# Fitting a minibinder to a Fido domain

How do you cover an oily surface with charges scattered around it? That is the problem at this site on a Fido domain-containing protein. Its helices present tryptophans and leucines, while arginines, acidic side chains and exposed backbone lie close by. A binder has to bury hydrophobic surface without stranding polar groups that would otherwise pair with water.

Here is the target: MQLDTLVPVDQRPDADQLSAILDLCAWAHAEWIRIHPFANGNGRTARLWANSLALRYGLPPFIRLRPRPDNGYGDAGAKAMQGDWRPTAVVFQRLLDAFIEEH

And here is our starting design, an 86-residue minibinder: MPINVEALKKRIEKEEEISAQDLVALREIPAFEALLAKKPKERKKAVKKYEKVVKEAAEEDGEEPPTPEQLKKMVEFFARVAKRIN

Backbone model:
């Protein structure tokens, strides 16, 4: 389903919409990590794309670019290299929760 | 629905606390939106511009640029993101 149709730009997403946004962010991040087009900076670039998608749907840029995130991000990235993006979605939920608590 | 880029930009210009992450995101949003264009020809054009930037950055860092196969996968990546969005 095309996400732009399901998620209002000017409104705070509900729980199902939020889950769909985080899934898109995690999938895009994981696919970039798997492709690995650069010798360095693939993680920062993947996080940049995920933040750009989050901003598209009204979320803050909740994924810090530096230093690399905690909360299981590295382990999820290892799974993403094998094509399994769902652990990254779990991490992104934790990162968003932490971002909201701090702001 | 596209990102409200102008609202974000105004927030950052008015905010006393502008993070490096905010600045990086602002600089990359216009390039990222072009990479997600609905029309395949527009996406391919944007990817070529991005590819040039990526190659220059790799050379500046003394690193290998993406291979032709990796560049093809990058084009496929942006097309797949655009499909899920549009």
């Amino acid at each position: 389903m095309q996400l732009d149709t399901l998620v209002p730009v000017d409104q705070r997403p509900d729980a199902d919409q939020l889950s769909a946004i985080l899934d898109l962010c995690a999938w895009a991040h994981a696919e970039w990590i798997r492709i690995h087009p650069f010798a360095n900076g693939n993680g920062r670039t993947a996080r940049l794309w995920a933040n750009s998608l989050a901003l598209r749907y009204g979320l803050p840029p909740f994924i810090r670019l530096r230093p690399r995130p905690d909360n299981g991000y590295g382990d999820a990235g290892a799974k993403a290299m094998q094509g399994d993006w769902r652990p990254t979605a779990v991490v992104f939920q934790r990162l968003l929760d932490a971002f909201i608590e701090e702001h | 629905m596209p990102i409200n880029v102008e609202a974000l930009k105004k927030r950052i210009e008015k905010e006393e606390e502008i993070s490096a992450q905010d600045l990086v995101a602002l600089r990359e949003i216009p390039a990222f939106e072009a990479l997600l264009a609905k029309k395949p020809k527009e996406r391919k054009k944007a990817v070529k511009k991005y590819e040039k930037v990526v190659k220059e950055a790799a050379e500046e860092d003394g690193e290998e640029p993406p291979t032709p196969e990796q560049l093809k996968k990058m084009v496929e990546f942006f097309a797949r993101v655009a499909k899920r969005i549009n």

Every structure and binding effect we will see is a computer prediction, and none is a laboratory measurement.

At the start, the binder's helix 4 lies along target W27, W32 and I35, its helix 2 meets target W49, and its N-terminal stretch reaches target V9, L55 and R56. In each trial, a script makes a pair of mutations in the running best, at first the starting design, and we compare the two. Mutations always refer to the binder.

## Trial 1: M1->L and F32->E

We begin with M1->L at the N-terminus and F32->E in helix 2, a pair predicted to be neutral. Methionine rests on target V9, whereas leucine only grazes target R56. Phenylalanine covers target W49, S52 and L53, and glutamate keeps just S52. That looks costly, but binder A31 and L35 now meet the tryptophan, perhaps compensating. We keep the starting design.

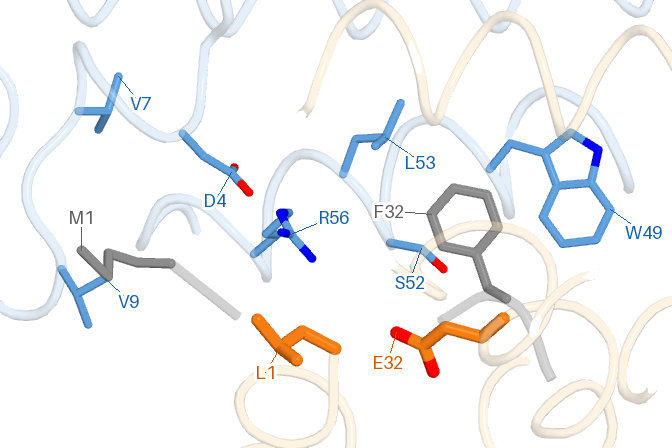
F32->E and M1->L near target V9, W49, S52, L53 and R56, with old side chains gray, new ones orange and target residues blue. Here and below, any dashes link polar atoms that lie close in one sampled model; the text counts only contacts that most of the models share.

## Trial 2: I29->W and N86->M

With I29->W in helix 2 and N86->M at the C-terminus, the model finds binding about as likely as before. Isoleucine hardly reaches target S52, while the larger tryptophan settles against target L48 and W49. However, the hydrogen bond from the binder's terminal backbone to target Q2 disappears, and binder L8 leaves target L55. Gains and losses may cancel, and neither mutation stays.

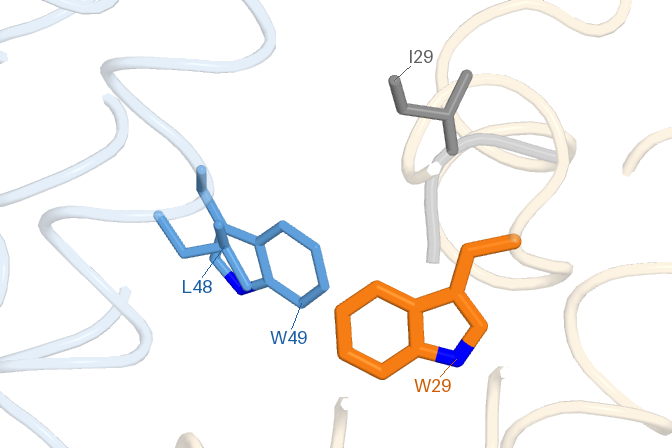
I29->W beside target L48 and W49, with the old binder laid onto the new pose.

## Trial 3: P65->I and I85->R

Combining P65->I in a loop with I85->R at the end of helix 4 is predicted to be strongly deleterious. The proline has no lasting target contact, while the isoleucine lies against target D4 and R56 and shares a backbone hydrogen bond with D4. The mutant cannot be placed reliably, so we have no new contacts to read. Lost loop rigidity and repulsion from R56 are both possible. We discard it.

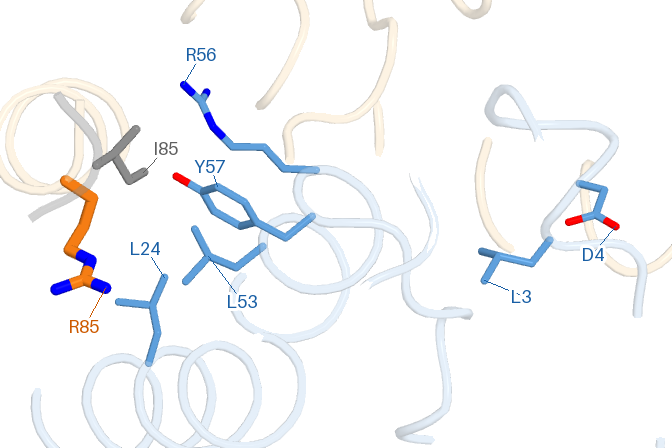
I85->R with target L3, D4, L24, R56 and Y57.

## Trial 4: M1->R and P2->K

Two N-terminal mutations, M1->R and P2->K, are predicted to be beneficial. Arginine keeps methionine's contact with target V9, extends along target R56 and Y57, and hydrogen-bonds to the backbone of target V7. Lysine merely brushes target L55 and R56, where proline had no stable contact. Arginine's long stem and polar tip plausibly suit this mixed surface, though its effect is not isolated. This becomes the running best.

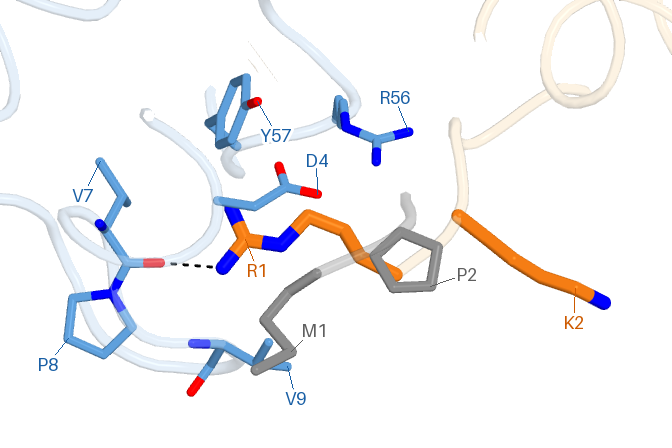
M1->R and P2->K near target V7, V9, R56 and Y57.

## Trial 5: R1->L and I85->R

Changing both ends, with R1->L and I85->R, makes the design less likely to bind, by the model. Leucine holds none of the contacts of binder R1. The new R85 forms a salt bridge with target D4 and hydrogen bonds with target Y57 and the L3 backbone, but sits near the positive target R56. That repulsion, or the lost N-terminal grip, may outweigh the gains. The running best stands.

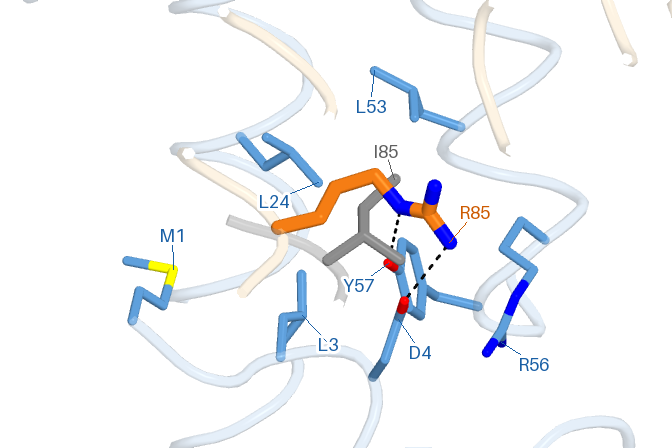
I85->R among target L3, D4, L24, R56 and Y57.

## Trial 6: E17->S and F77->V

Next come E17->S in a loop and F77->V in helix 4, and the predicted effect is severely deleterious. Binder E17 uses its backbone to bond with target R44, which serine could also do. Binder F77 spreads across target A28, E31, W32 and I35, a span too wide for valine. The lost ring is therefore my suspect, but no trustworthy pose emerges to check this. We drop both.

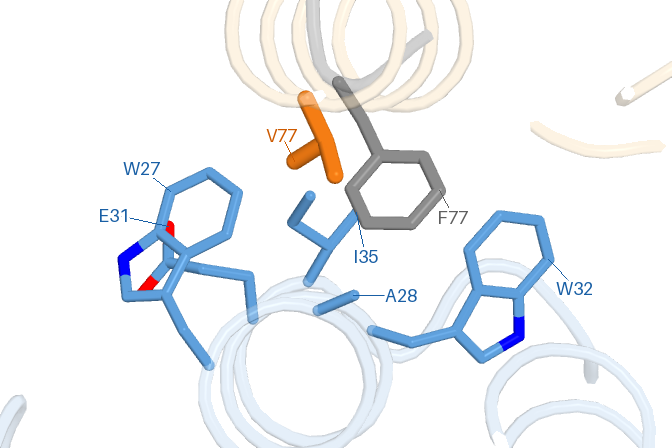
F77->V facing target W27, A28, E31, W32 and I35.

## Trial 7: R11->F and A25->V

R11->F in helix 1 and A25->V in helix 2 together make binding more likely, by the model. Phenylalanine gives up arginine's hydrogen bonds to the backbone of target P61 and I63 but still covers target P61 and L65. Where alanine scarcely reaches target L48, valine nestles against target T45, L48 and W49. Better hydrophobic burial is a reasonable explanation, and binder E16 also gains a salt bridge with target R66. Both mutations carry forward.

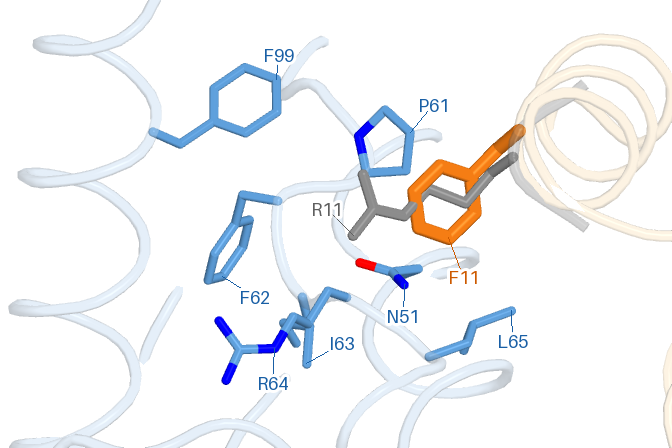
R11->F beside target N51, P61, I63 and L65.

## Trial 8: I3->H and D22->Y

The prediction for I3->H in the N-terminal loop with D22->Y in helix 2 is strongly deleterious. Histidine loses isoleucine's hold on target S52 and R56. Tyrosine lies against target R44, L48 and L65, but cannot replace aspartate's salt bridge with R44. The added aromatic surface apparently fails to pay for lost packing and charge pairing, so we keep neither.

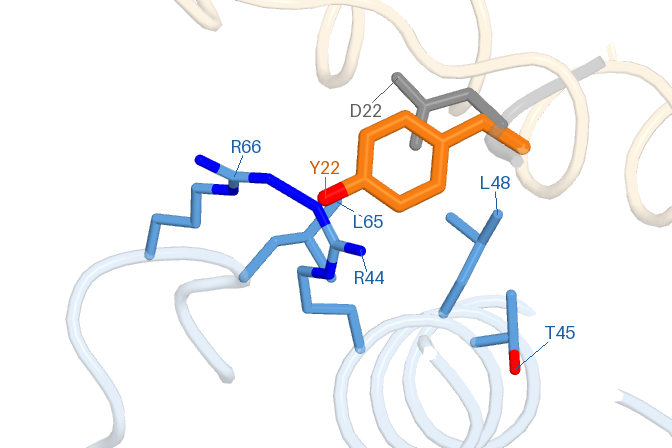
D22->Y near target R44, L48 and L65.

## Trial 9: I3->L and F11->M

I3->L and F11->M, in the N-terminal loop and helix 1, leave the design less likely to bind, by the model. Leucine retains target S52 but loses R56. Methionine keeps target L65, exchanging P61 for N51 and R64. All these binder side chains are hydrophobic, so shape may matter: isoleucine branches earlier than leucine, and a flat ring suits a proline. The running best is unchanged.

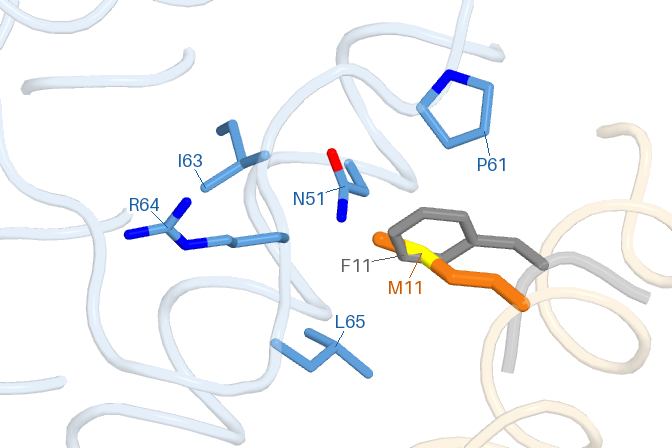
F11->M with target N51, P61, R64 and L65.

## Trial 10: R1->M and V25->A

Restoring two starting residues, with R1->M and V25->A, is predicted to be highly deleterious. Methionine still lies along target V9, R56 and Y57, but the hydrogen bond to V7 is gone. Alanine withdraws from target T45 and W49 and barely reaches L48, probably leaving a gap. We cannot divide the blame, and we keep arginine and valine.

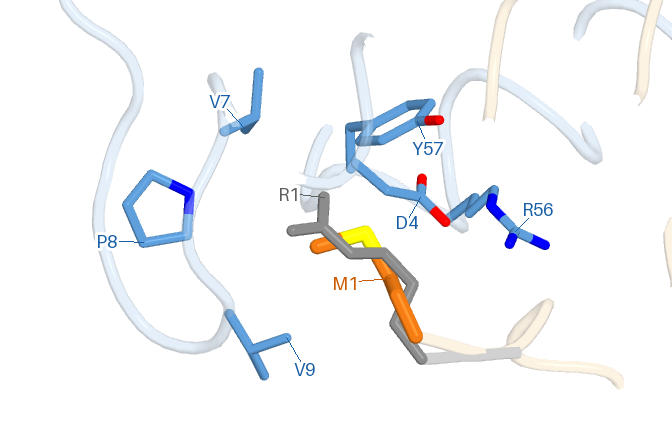
R1->M beside target V7, V9, R56 and Y57.

## Trial 11: E28->T and V81->A

E28->T in helix 2 with V81->A in helix 4 is predicted to be beneficial. Threonine mostly gives up glutamate's contact with target W49, and alanine keeps target W27 while losing L53. Those losses do not explain the result. Perhaps smaller side chains let the helices settle, since binder Q21 now meets target F38 and binder Q70 bonds to the backbone of target H36. This is our new running best.

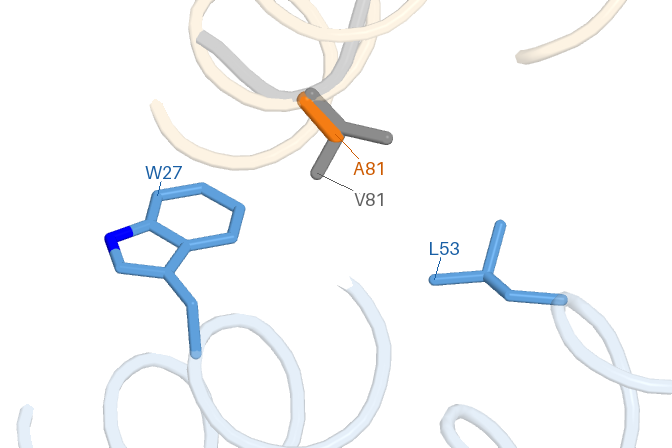
V81->A near target W27 and L53.

## Trial 12: Q70->L and R80->E

Within helix 4, Q70->L and R80->E come out neutral in the prediction. Leucine stays on target P37 but loses glutamine's bond to the H36 backbone. Glutamate stays on target W27, giving up arginine's salt bridge with target E31 but also its repulsion from target R34. With both charges nearby, the target may have little preference here. Neither is adopted.

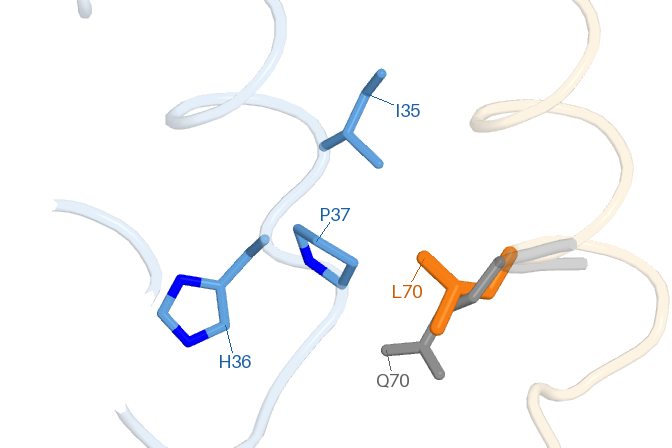
Q70->L beside target I35, H36 and P37.

## Trial 13: F77->M and R84->P

Also in helix 4, F77->M with R84->P is predicted to be deleterious. Methionine keeps most of phenylalanine's contacts, missing only target A28. Proline loses arginine's packing against target L24 and W27 and its backbone bond with target L3. Lacking an amide hydrogen, proline may distort the helix end, and binder R1 also loses target D4, V7 and V9. We leave both behind.

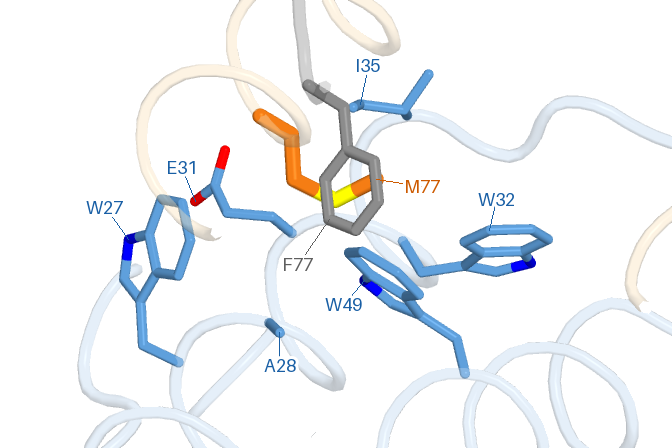
F77->M among target W27, A28, E31, W32, I35 and W49.

## Trial 14: E16->G and V24->I

The model sees little change in the likelihood of binding from E16->G in a loop and V24->I in helix 2. Isoleucine meets target F38 just as valine does. Glycine loses the salt bridge with target R66, but binder E15 picks up hydrogen bonds with target L65 and R66. The bridge therefore looks replaceable. We stay with the running best.

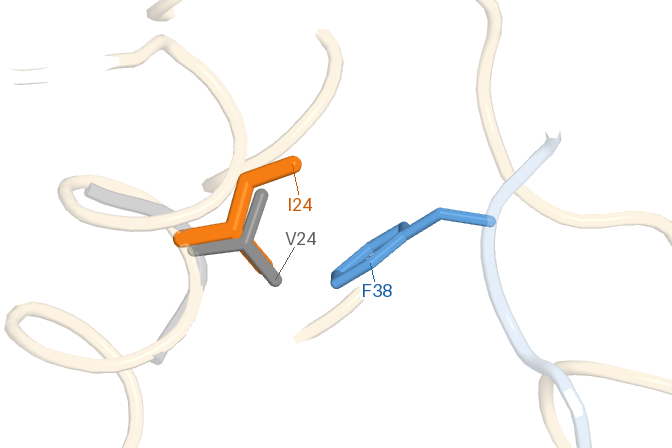
V24->I against target F38.

## Trial 15: V24->I and Q70->L

Now V24->I is paired with Q70->L, for a predicted neutral effect. Isoleucine again rests on target F38. Leucine touches target P37 and F38, while binder K73 takes over glutamine's bond to the backbone of target H36. Both positions seem tolerant of these hydrophobic replacements, but neither is carried forward.

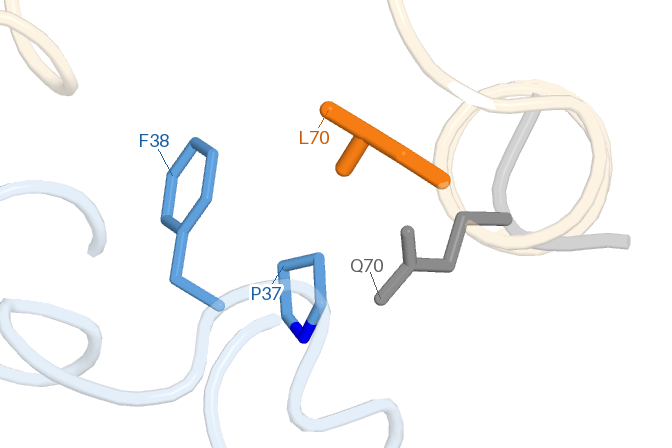
Q70->L near target P37 and F38, with the old binder laid onto the new pose.

## Trial 16: L8->N and R80->W

Binding becomes less likely, by the model, with L8->N in helix 1 and R80->W in helix 4. Leucine spans target L48, S52 and L55, whereas asparagine hydrogen-bonds to S52 and loses L48. Tryptophan keeps target W27 without the E31 salt bridge. Since that bridge seemed dispensable in trial 12, I suspect the polar asparagine between target leucines, although tryptophan's bulk could contribute. We discard the pair.

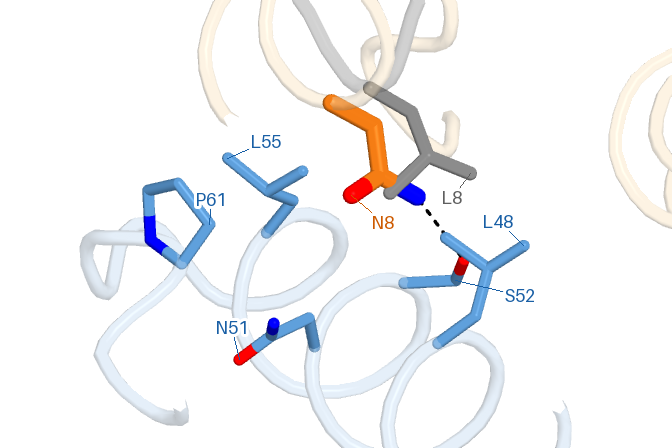
L8->N facing target L48, S52 and L55.

## Trial 17: L8->M and Q70->I

L8->M and Q70->I, in helices 1 and 4, are predicted to be neutral. Methionine preserves leucine's contacts with target L48, S52 and L55 and adds N51, consistent with a preference for hydrophobic side chains here. Isoleucine stays on target P37 without glutamine's hydrogen bond. The running best remains.

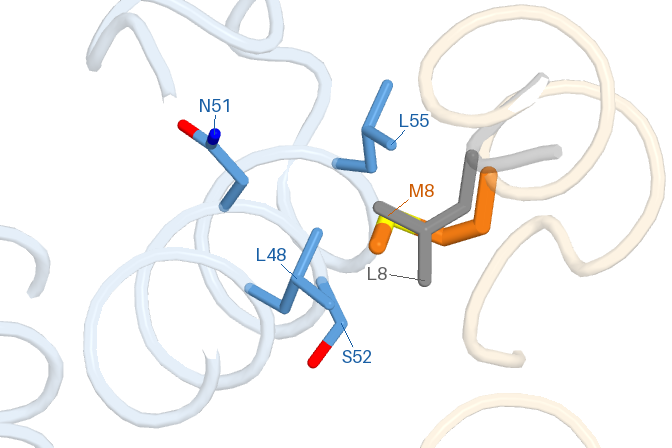
L8->M with target L48, N51, S52 and L55.

## Trial 18: K2->Q and N86->E

The terminal mutations K2->Q and N86->E are predicted to be deleterious. Lysine and glutamine alike only skim target R56. Asparagine brushes target Q2 and D4, and glutamate just Q2. Such faint contacts do not explain the outcome, though both mutations make the binder more negative. Neither is kept.

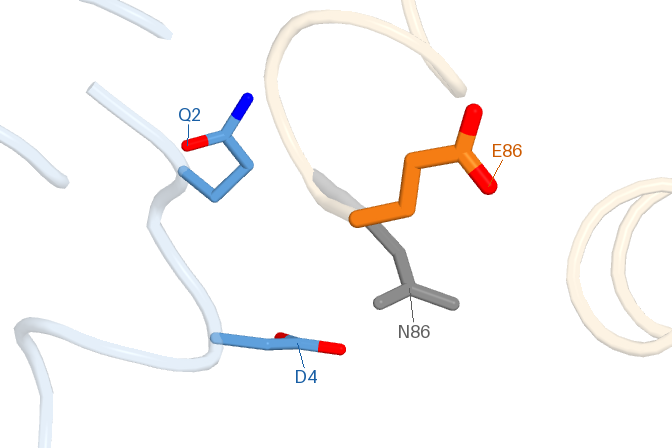
N86->E near target Q2 and D4.

## What this target wants from a binder

The best design overall comes from trial 11 and carries M1->R, P2->K, R11->F, A25->V, E28->T and V81->A. By the model, it is far more likely to bind than the starting design, and its interface is confidently predicted.

Here is its sequence: RKINVEALKKFIEKEEEISAQDLVVLRTIPAFEALLAKKPKERKKAVKKYEKVVKEAAEEDGEEPPTPEQLKKMVEFFARAAKRIN

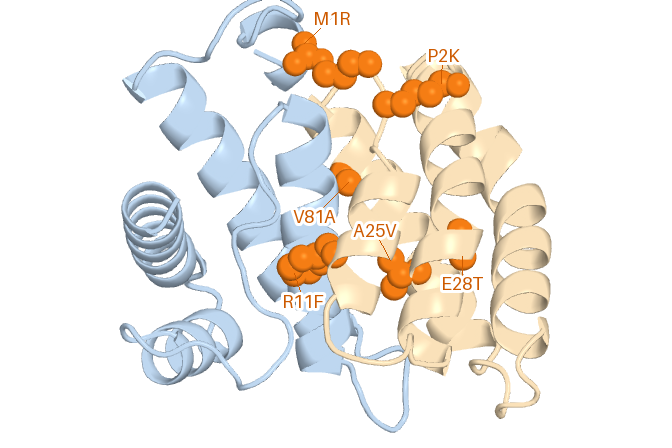
The whole final complex, with the target pale blue, the binder pale orange and side chains that differ from the start as orange spheres.

Because mutations come in pairs, preferences at single positions are inferences. The predictions favor a well-fitted hydrophobic center: binder F77 across target W27, W32, I35 and W49, binder V25 against target T45, L48 and W49, leucine or methionine at binder position 8, and binder F11 over target P61 and L65. The smaller binder T28 and A81 are favored together.

Around that center, they favor binder R1 reaching the backbone of target V7, binder I3 against target S52 and R56, and binder D22 paired with target R44. Binder R84 and I85 supply backbone bonds to target L3 and D4. Binder positions 16, 24 and 70 look more forgiving.

The predictions argue against shrinking binder positions 25 or 77 to alanine or valine respectively, putting polar side chains at 3 or 8, or placing proline at 84 or arginine at 85. Above all, they favor side chains that match the local shape and chemistry, since an added contact alone is a poor guide to predicted binding.